The starting design was a nanobody modelled against a Cupin 2 conserved barrel domain-containing protein from Actinomycetes, with all three CDRs resting on a patch of strands and adjoining loops.

Target: MDKKSLTAAARQQLKLAASATSGRSSQTLYGGHTHSLRQTLIALTAGQSLAEHETHGEATLQVLTGTLILICGTNEWKGSPGDLLVIPSARHSVKAIDDAVFLLTVAK

Starting nanobody: QVQLVETGGGLVQPGGSLRLSCAASGFFFFAHDMGWARQVPGKGLEWVSRISFRGNPTYQDSVKGRFTISRDNAKSTVYLQMNSLKPEDTAVYYCAKEIVGTPGESWLWGQGTQVTVSS

Structure prediction before any mutation:
């Protein structure tokens, strides 16, 4: 049985993002070629963003620390710690307002 | 729908001042970098000033000390205070909003406001 502390992982990912030139870091916590579920922990320092992506399956974004904006076309959603954002099956991007960590879950 | 509406342009004598305003709507203004660019006759489009979502400004060298960019998140408005205006500052001035997540820097522009500095 594998167990990971999201609280501890989030702190570590923020440290990695803060020391990275890009201001970003990520770690896949669950998934791989043989799995239909993937969970990736992503950290962004304030002002950093993820490039626009399209998700071809179900996806959610759970905010663990900090605040961020999820952007899809002309629609925007603010995420705060404890929020779960259901990602639409359309192109989307993310911008950190504060140093932020979130868990991205993708199925299929 | 995102809208950027510039106002405050006009005709002014050299040495004069103008204050440009850009009223923004259709997005979370507080979360986005904003800026001003200008279309100078014969020179194309050039950046004038940018202001981060946190309020940190940058300026093109030719306007430093004369122009001040600011933002008011409560009014969803970005400003450009232009002092000590010169004939070389004659241009159409455009408000700009960052477009997040695109490769390279992409910006959304307003329709522009004319500034003419002439005796």
């Amino acid at each position: 049985m594998d167990k990971k502390s999201l609280t501890a992982a989030a702190r570590q990912q923020l440290k990695l993002a803060a020391s990275a030139t890009s201001g970003r870091s990520s770690q896949t916590l669950y998934g791989g070629h043989t799995h239909s579920l993937r969970q990736t922990l992503i950290a962004l320092t304030a002002g950093q963003s993820l490039a626009e992506h399209e998700t071809h399956g179900e996806a959610t974004l759970q905010v663990l620390t900090g605040t961020l904006i999820l952007i899809c076309g002309t629609n925007e959603w603010k995420g705060s710690p404890g929020d779960l954002l259901v990602i639409p099956s359309a192109r989307h991007s993310v911008k950190a307002i504060d140093d932020a960590v979130f868990l991205l879950t993708v199925a299929k | 729908q995102v809208q950027l509406v510039e106002t405050g342009g006009g005709l002014v004598q050299p040495g004069g001042s103008l204050r440009l305003s850009c009223a923004a709507s259709g997005f979370f203004f507080f979360a986005h970098d904003m800026g001003w660019a200008r279309q100078v006759p014969g020179k194309g489009l050039e950046w004038v000033s940018r202001i981060s979502f946190r309020g940190n400004p940058t300026y093109q060298d030719s306007v430093k000390g004369r122009f001040t960019i600011s933002r008011d998140n409560a009014k969803s408005t970005v400003y450009l205070q232009m002092n000590s205006l010169k004939p070389e500052d004659t241009a159409v001035y455009y408000c700009a909003k960052e477009i997040v997540g695109t490769p390279g820097e992409s910006w959304l522009w307003g329709q522009g406001t004319q500034v003419t500095v002439s005796s």

All structures and binding outcomes here were predicted by computer, and none was measured. Numbering runs sequentially along each chain and follows no antibody scheme.

Target K95 lay at the heart of the site, forming salt bridges with binder D33 and E98 and a hydrogen bond with the backbone of binder A31. In CDR1, A31 also touched target I69, F28 lay against target E76 and W77, and both H32 and the F28 backbone hydrogen-bonded to target E76. In CDR2, F53 covered target G47, K95 and I97, while R54 bonded to the target I97 backbone and paired with target D98. In CDR3, V100 leaned on target I71 and K95, and G101 shared a backbone hydrogen bond with target E52. Each variant was made from the best design so far, called the parent.

The first variant, D33W, F53Y and E98K, was predicted to be strongly deleterious, and no reliable binding pose emerged. Both acidic partners of target K95 were gone, one replaced by a bulky ring and the other by a like charge. That probably overwhelmed any effect of the tyrosine.

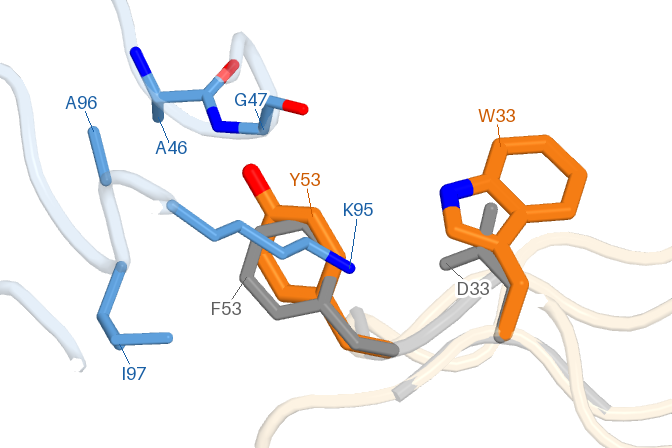
F53Y and D33W laid onto the parent's pose near target G47, K95 and I97, with old side chains gray, new ones orange and target residues blue. In every panel, a dashed line is a polar contact in that particular model; the discussion ignores those that don't recur across predictions.

With A31W, V100Q and G101N, predicted affinity decreased sharply. The complex could not be modelled with confidence. Tryptophan may have been too large for alanine's place beside target I69, and glutamine put a polar group where valine had met target I71.

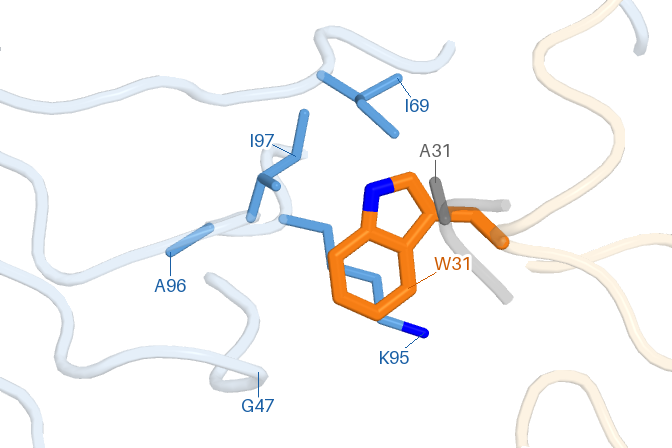
A31W beside target I69, K95 and I97.

Combining F30L, F53D and E98K was predicted to be highly deleterious, leaving the nanobody without a dependable placement. F30 had only grazed target K78, so the likelier causes were the loss of the ring over target G47 and I97 and the charge reversal beside target K95.

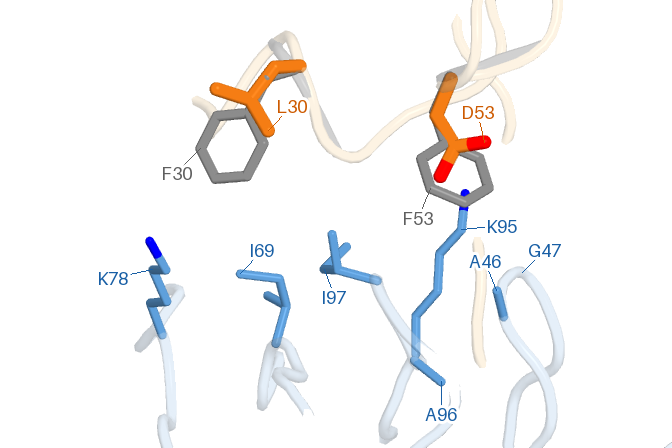
F53D and F30L on the parent's pose, with target G47, K78, K95 and I97.

F30V, R54W and E98R brought a large decrease in predicted affinity, and the pose became uncertain. Tryptophan could not replace the salt bridge from R54 to target D98, and arginine at binder position 98 would be expected to repel target K95.

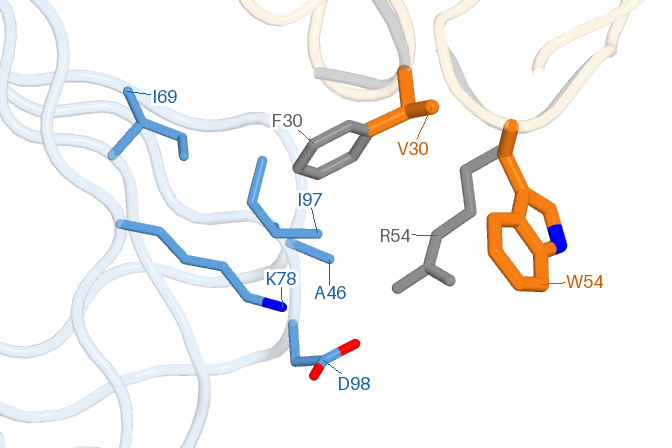
R54W and F30V overlaid on the parent's pose near target K78, I97 and D98.

Predicted affinity also fell steeply for F28Y, F30Q and R54L, with no convincing pose. Leucine could reproduce neither the arginine's bond to the target I97 backbone nor its pairing with target D98, a plausible cause that could not be separated from the CDR1 changes.

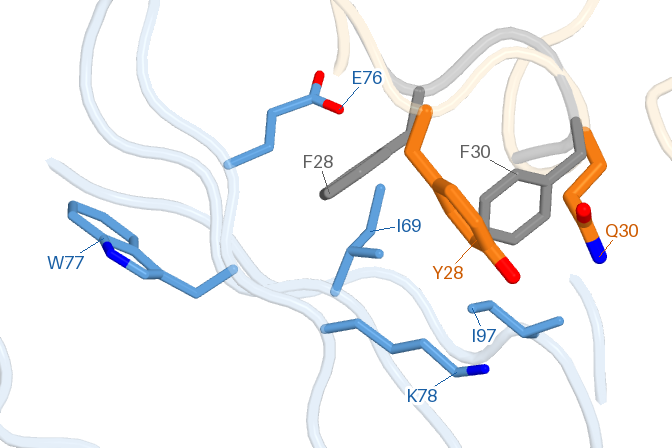
F28Y and F30Q near target E76, W77 and K78.

The CDR3 changes G101R, P103G and G104R were predicted to be neutral, and the parent was kept. R101 lost the backbone bond to target E52 and only brushed that residue and target S49, while positions 103 and 104 still made no lasting contact. Binder F28, F30 and T102 gained packing against target K78, I97 and A51, respectively, but binder R54 lost its bond to the target I97 backbone. The gains and losses may have cancelled.

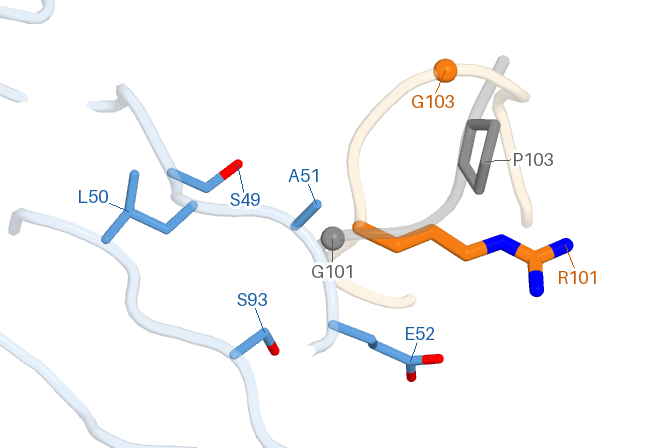
G101R and P103G with target S49, A51 and E52.

The variant carrying F27Y, D33S and E98A was predicted to be severely deleterious and could not be placed reliably. F27 had scarcely reached target E76, whereas D33 and E98 had held target K95. This suggested that removing the acids was costly even without adding an opposing charge.

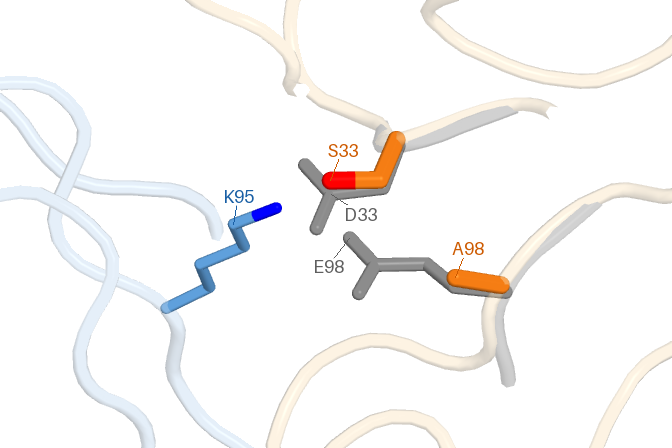
D33S and E98A on the parent's pose around target K95.

H32R, F53H and G101K greatly decreased predicted affinity, and no trustworthy pose remained. The changes replaced the histidine bonded to target E76 and put a smaller, more polar ring by target I97. Added positive charge near target K95 may also have contributed.

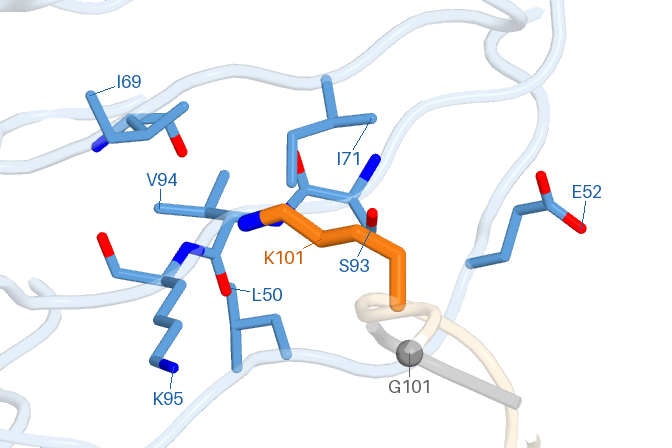
G101K laid onto the parent's pose near target E52, S93 and K95.

F53Y, P103A and G104R were predicted to be strongly beneficial, and this variant became the parent. Y53 preserved the ring's packing against target G47, K95 and I97 and added hydrogen bonds to the backbones of target G47 and I97. A hydroxyl on an already well-seated ring can satisfy nearby backbone groups without sacrificing nonpolar contact. Since A103 and R104 made no persistent contact, the tyrosine was the likeliest source of the gain, although it was not tested alone.

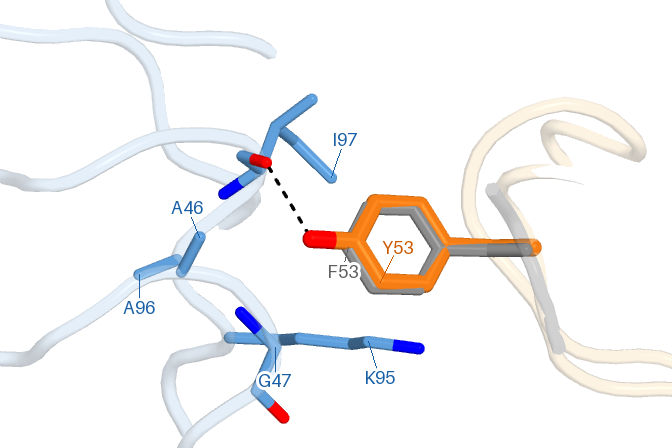
F53Y among target G47, K95 and I97.

On this parent, F28Y, H32W and Y53I caused a large drop in predicted affinity. Y28 kept the old contacts and reached target K78, and W32 still bonded to target E76 while also meeting target I71 and K95. I53, however, merely skimmed target I97. Despite some new packing elsewhere, binder A31 and D33 lost their bonds to target K95, and binder R54 lost its bond to the target I97 backbone. The extra packing apparently could not make up for the missing ring and polar bonds.

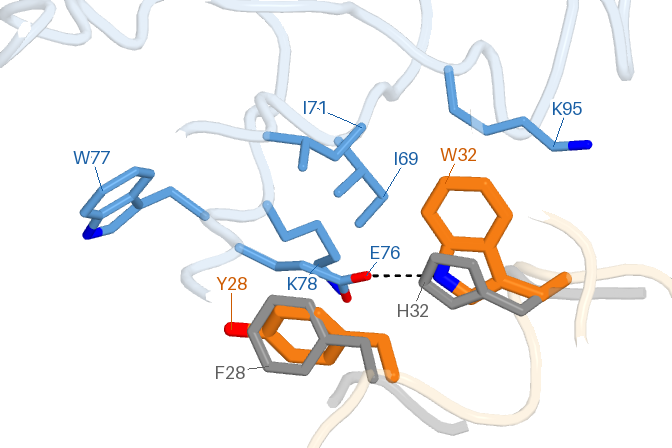
F28Y and H32W with target I71, E76, W77, K78 and K95.

Together, F28Y, A31L and Y53F were predicted to be very deleterious, and the binding mode was unresolved. Phenylalanine lacked the hydroxyl that had bonded to the target backbone, and leucine may have crowded target I69. The starting design had been placed successfully with F53, so that reversion alone seemed an incomplete explanation.

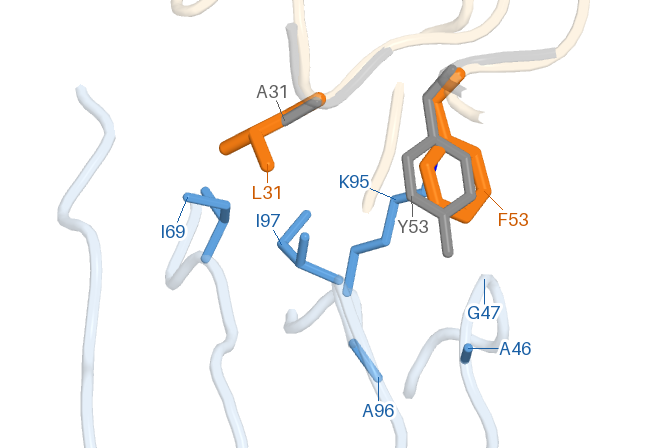
Y53F and A31L on the parent's pose beside target G47, I69, K95 and I97.

For F28Y, V100Q and G101R, predicted affinity decreased greatly, again without a credible pose. In the parent, V100 lay against target I71 and K95, and its backbone bonded to target S93. Y28 and R101 had each appeared in a variant that kept a pose, which cast suspicion on replacing the compact, nonpolar valine.

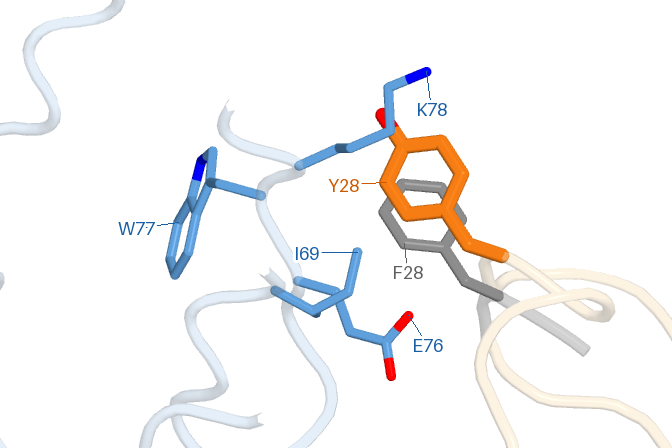
F28Y next to target I69, E76, W77 and K78.

With G26E, E105P and W107Y, predicted affinity increased, and all three changes were carried forward in a new parent. E26, like the glycine, only grazed target T74, and positions 105 and 107 had no stable contact before or after. The contacts did not explain the gain, though proline may have restrained CDR3.

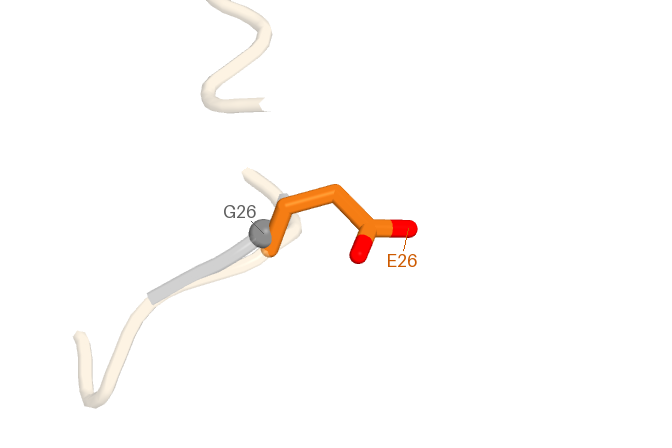
G26E, with no target residue close enough to be drawn.

F27N, A31W and R54L were predicted to be strongly deleterious, and no pose could be trusted. Position 27 had been peripheral, so the probable causes were excess bulk against target I69 and the loss of arginine's bonds to target I97 and D98.

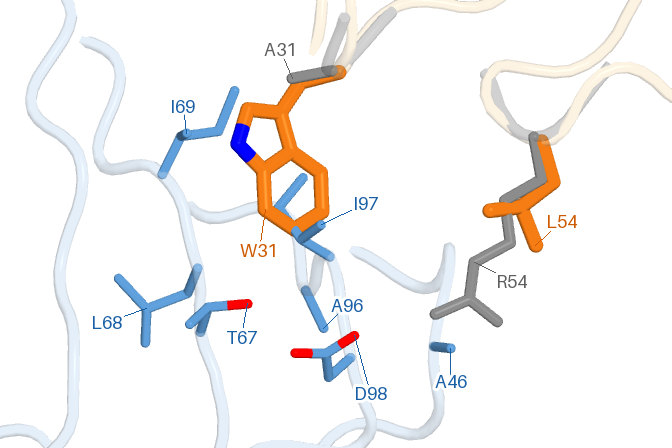
A31W and R54L overlaid on the parent's pose near target I69, I97 and D98.

Predicted affinity decreased with E26G, F28L and Y53F. Position 26 stayed at the fringe by target T74. L28 kept its backbone bond and packing with target E76 but lost the ring's contacts with target I69, W77 and K78. F53 packed as tyrosine had, without the hydrogen bonds. The links from binder R54 to target D98 and from binder V100 to target S93 also disappeared. The result was consistent with roles for both the ring at 28 and the hydroxyl at 53.

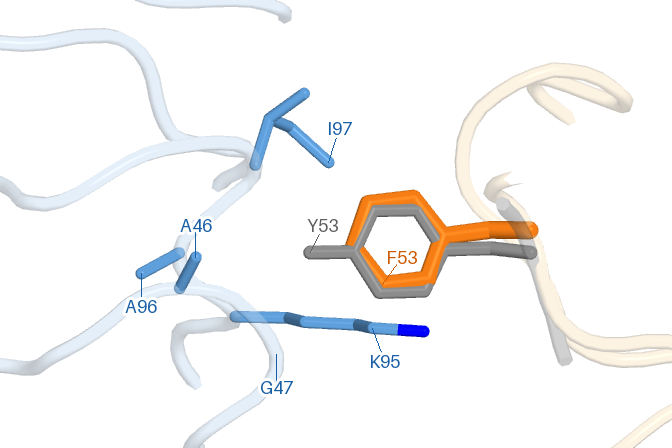
Y53F beside target G47, K95 and I97.

The combination of F27Y, R54S and G101A was predicted to be highly deleterious and gave no well-defined complex. Serine was uncharged and probably too short to reach target I97 and D98. Alanine might also have disturbed the backbone bond to target E52, although an earlier variant had lost that bond at no net cost.

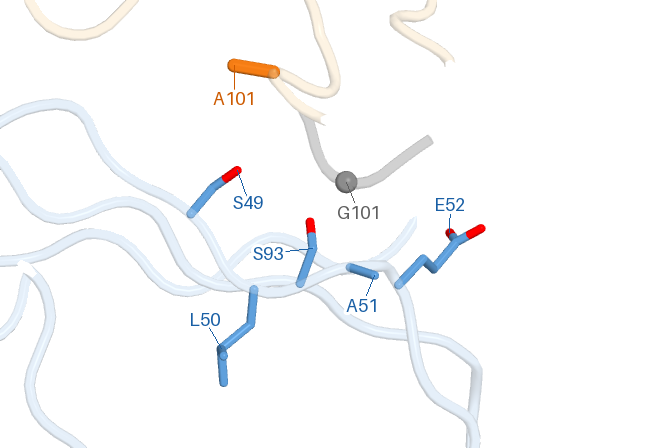
G101A on the parent's pose near target S49, E52 and S93.

E26R, F30V and Y53S sharply decreased predicted affinity, leaving the placement in doubt. Positions 26 and 30 had made only glancing contact, so the simplest reading was that serine could neither fill the tyrosine's space nor reach the backbones of target G47 and I97.

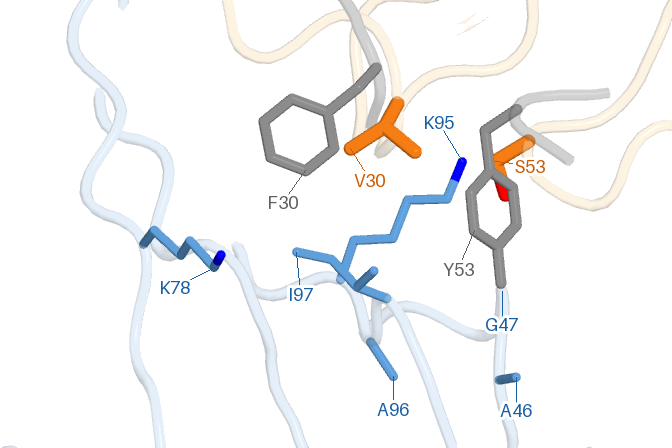
Y53S and F30V laid onto the parent's pose with target G47, K78, K95 and I97.

The best design overall carried G26E, F53Y, P103A, G104R, E105P and W107Y. Its predicted affinity was far higher than that of the starting design, and its interface was modelled with confidence.

Final nanobody: QVQLVETGGGLVQPGGSLRLSCAASEFFFFAHDMGWARQVPGKGLEWVSRISYRGNPTYQDSVKGRFTISRDNAKSTVYLQMNSLKPEDTAVYYCAKEIVGTARPSYLWGQGTQVTVSS

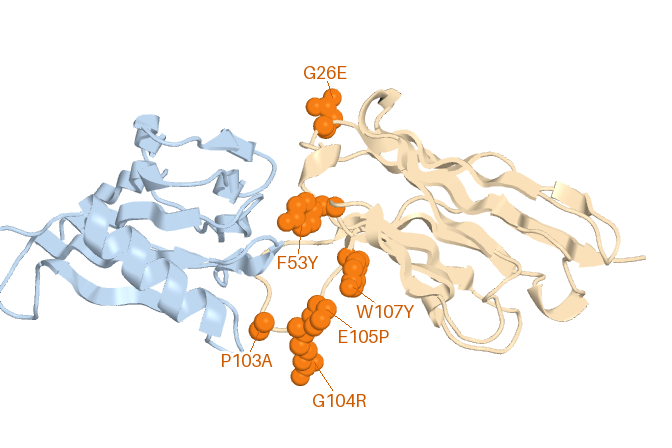
The whole final complex, with the target pale blue, the binder pale orange and side chains that differ from the start as orange spheres.

Because changes always came in groups, the preferences at single positions remained inferences. The predictions favored a binder that flanked target K95 with two acids, D33 and E98, and offered tyrosine at 53 to pack against target G47 and I97 and bond to their backbones. They also favored arginine at 54 for target I97 and D98, phenylalanine at 28 and histidine at 32 around target E76, a small residue at 31 against target I69, and a compact nonpolar residue at 100 against target I71. Glycine at 101 supplied a backbone bond to target E52 but appeared less essential, and binder positions 26, 103, 104, 105 and 107 left room for variation. The predictions disfavored neutralizing or reversing the acids around target K95, adding bulk at 31, making position 100 polar, and giving up either the tyrosine at 53 or the arginine at 54.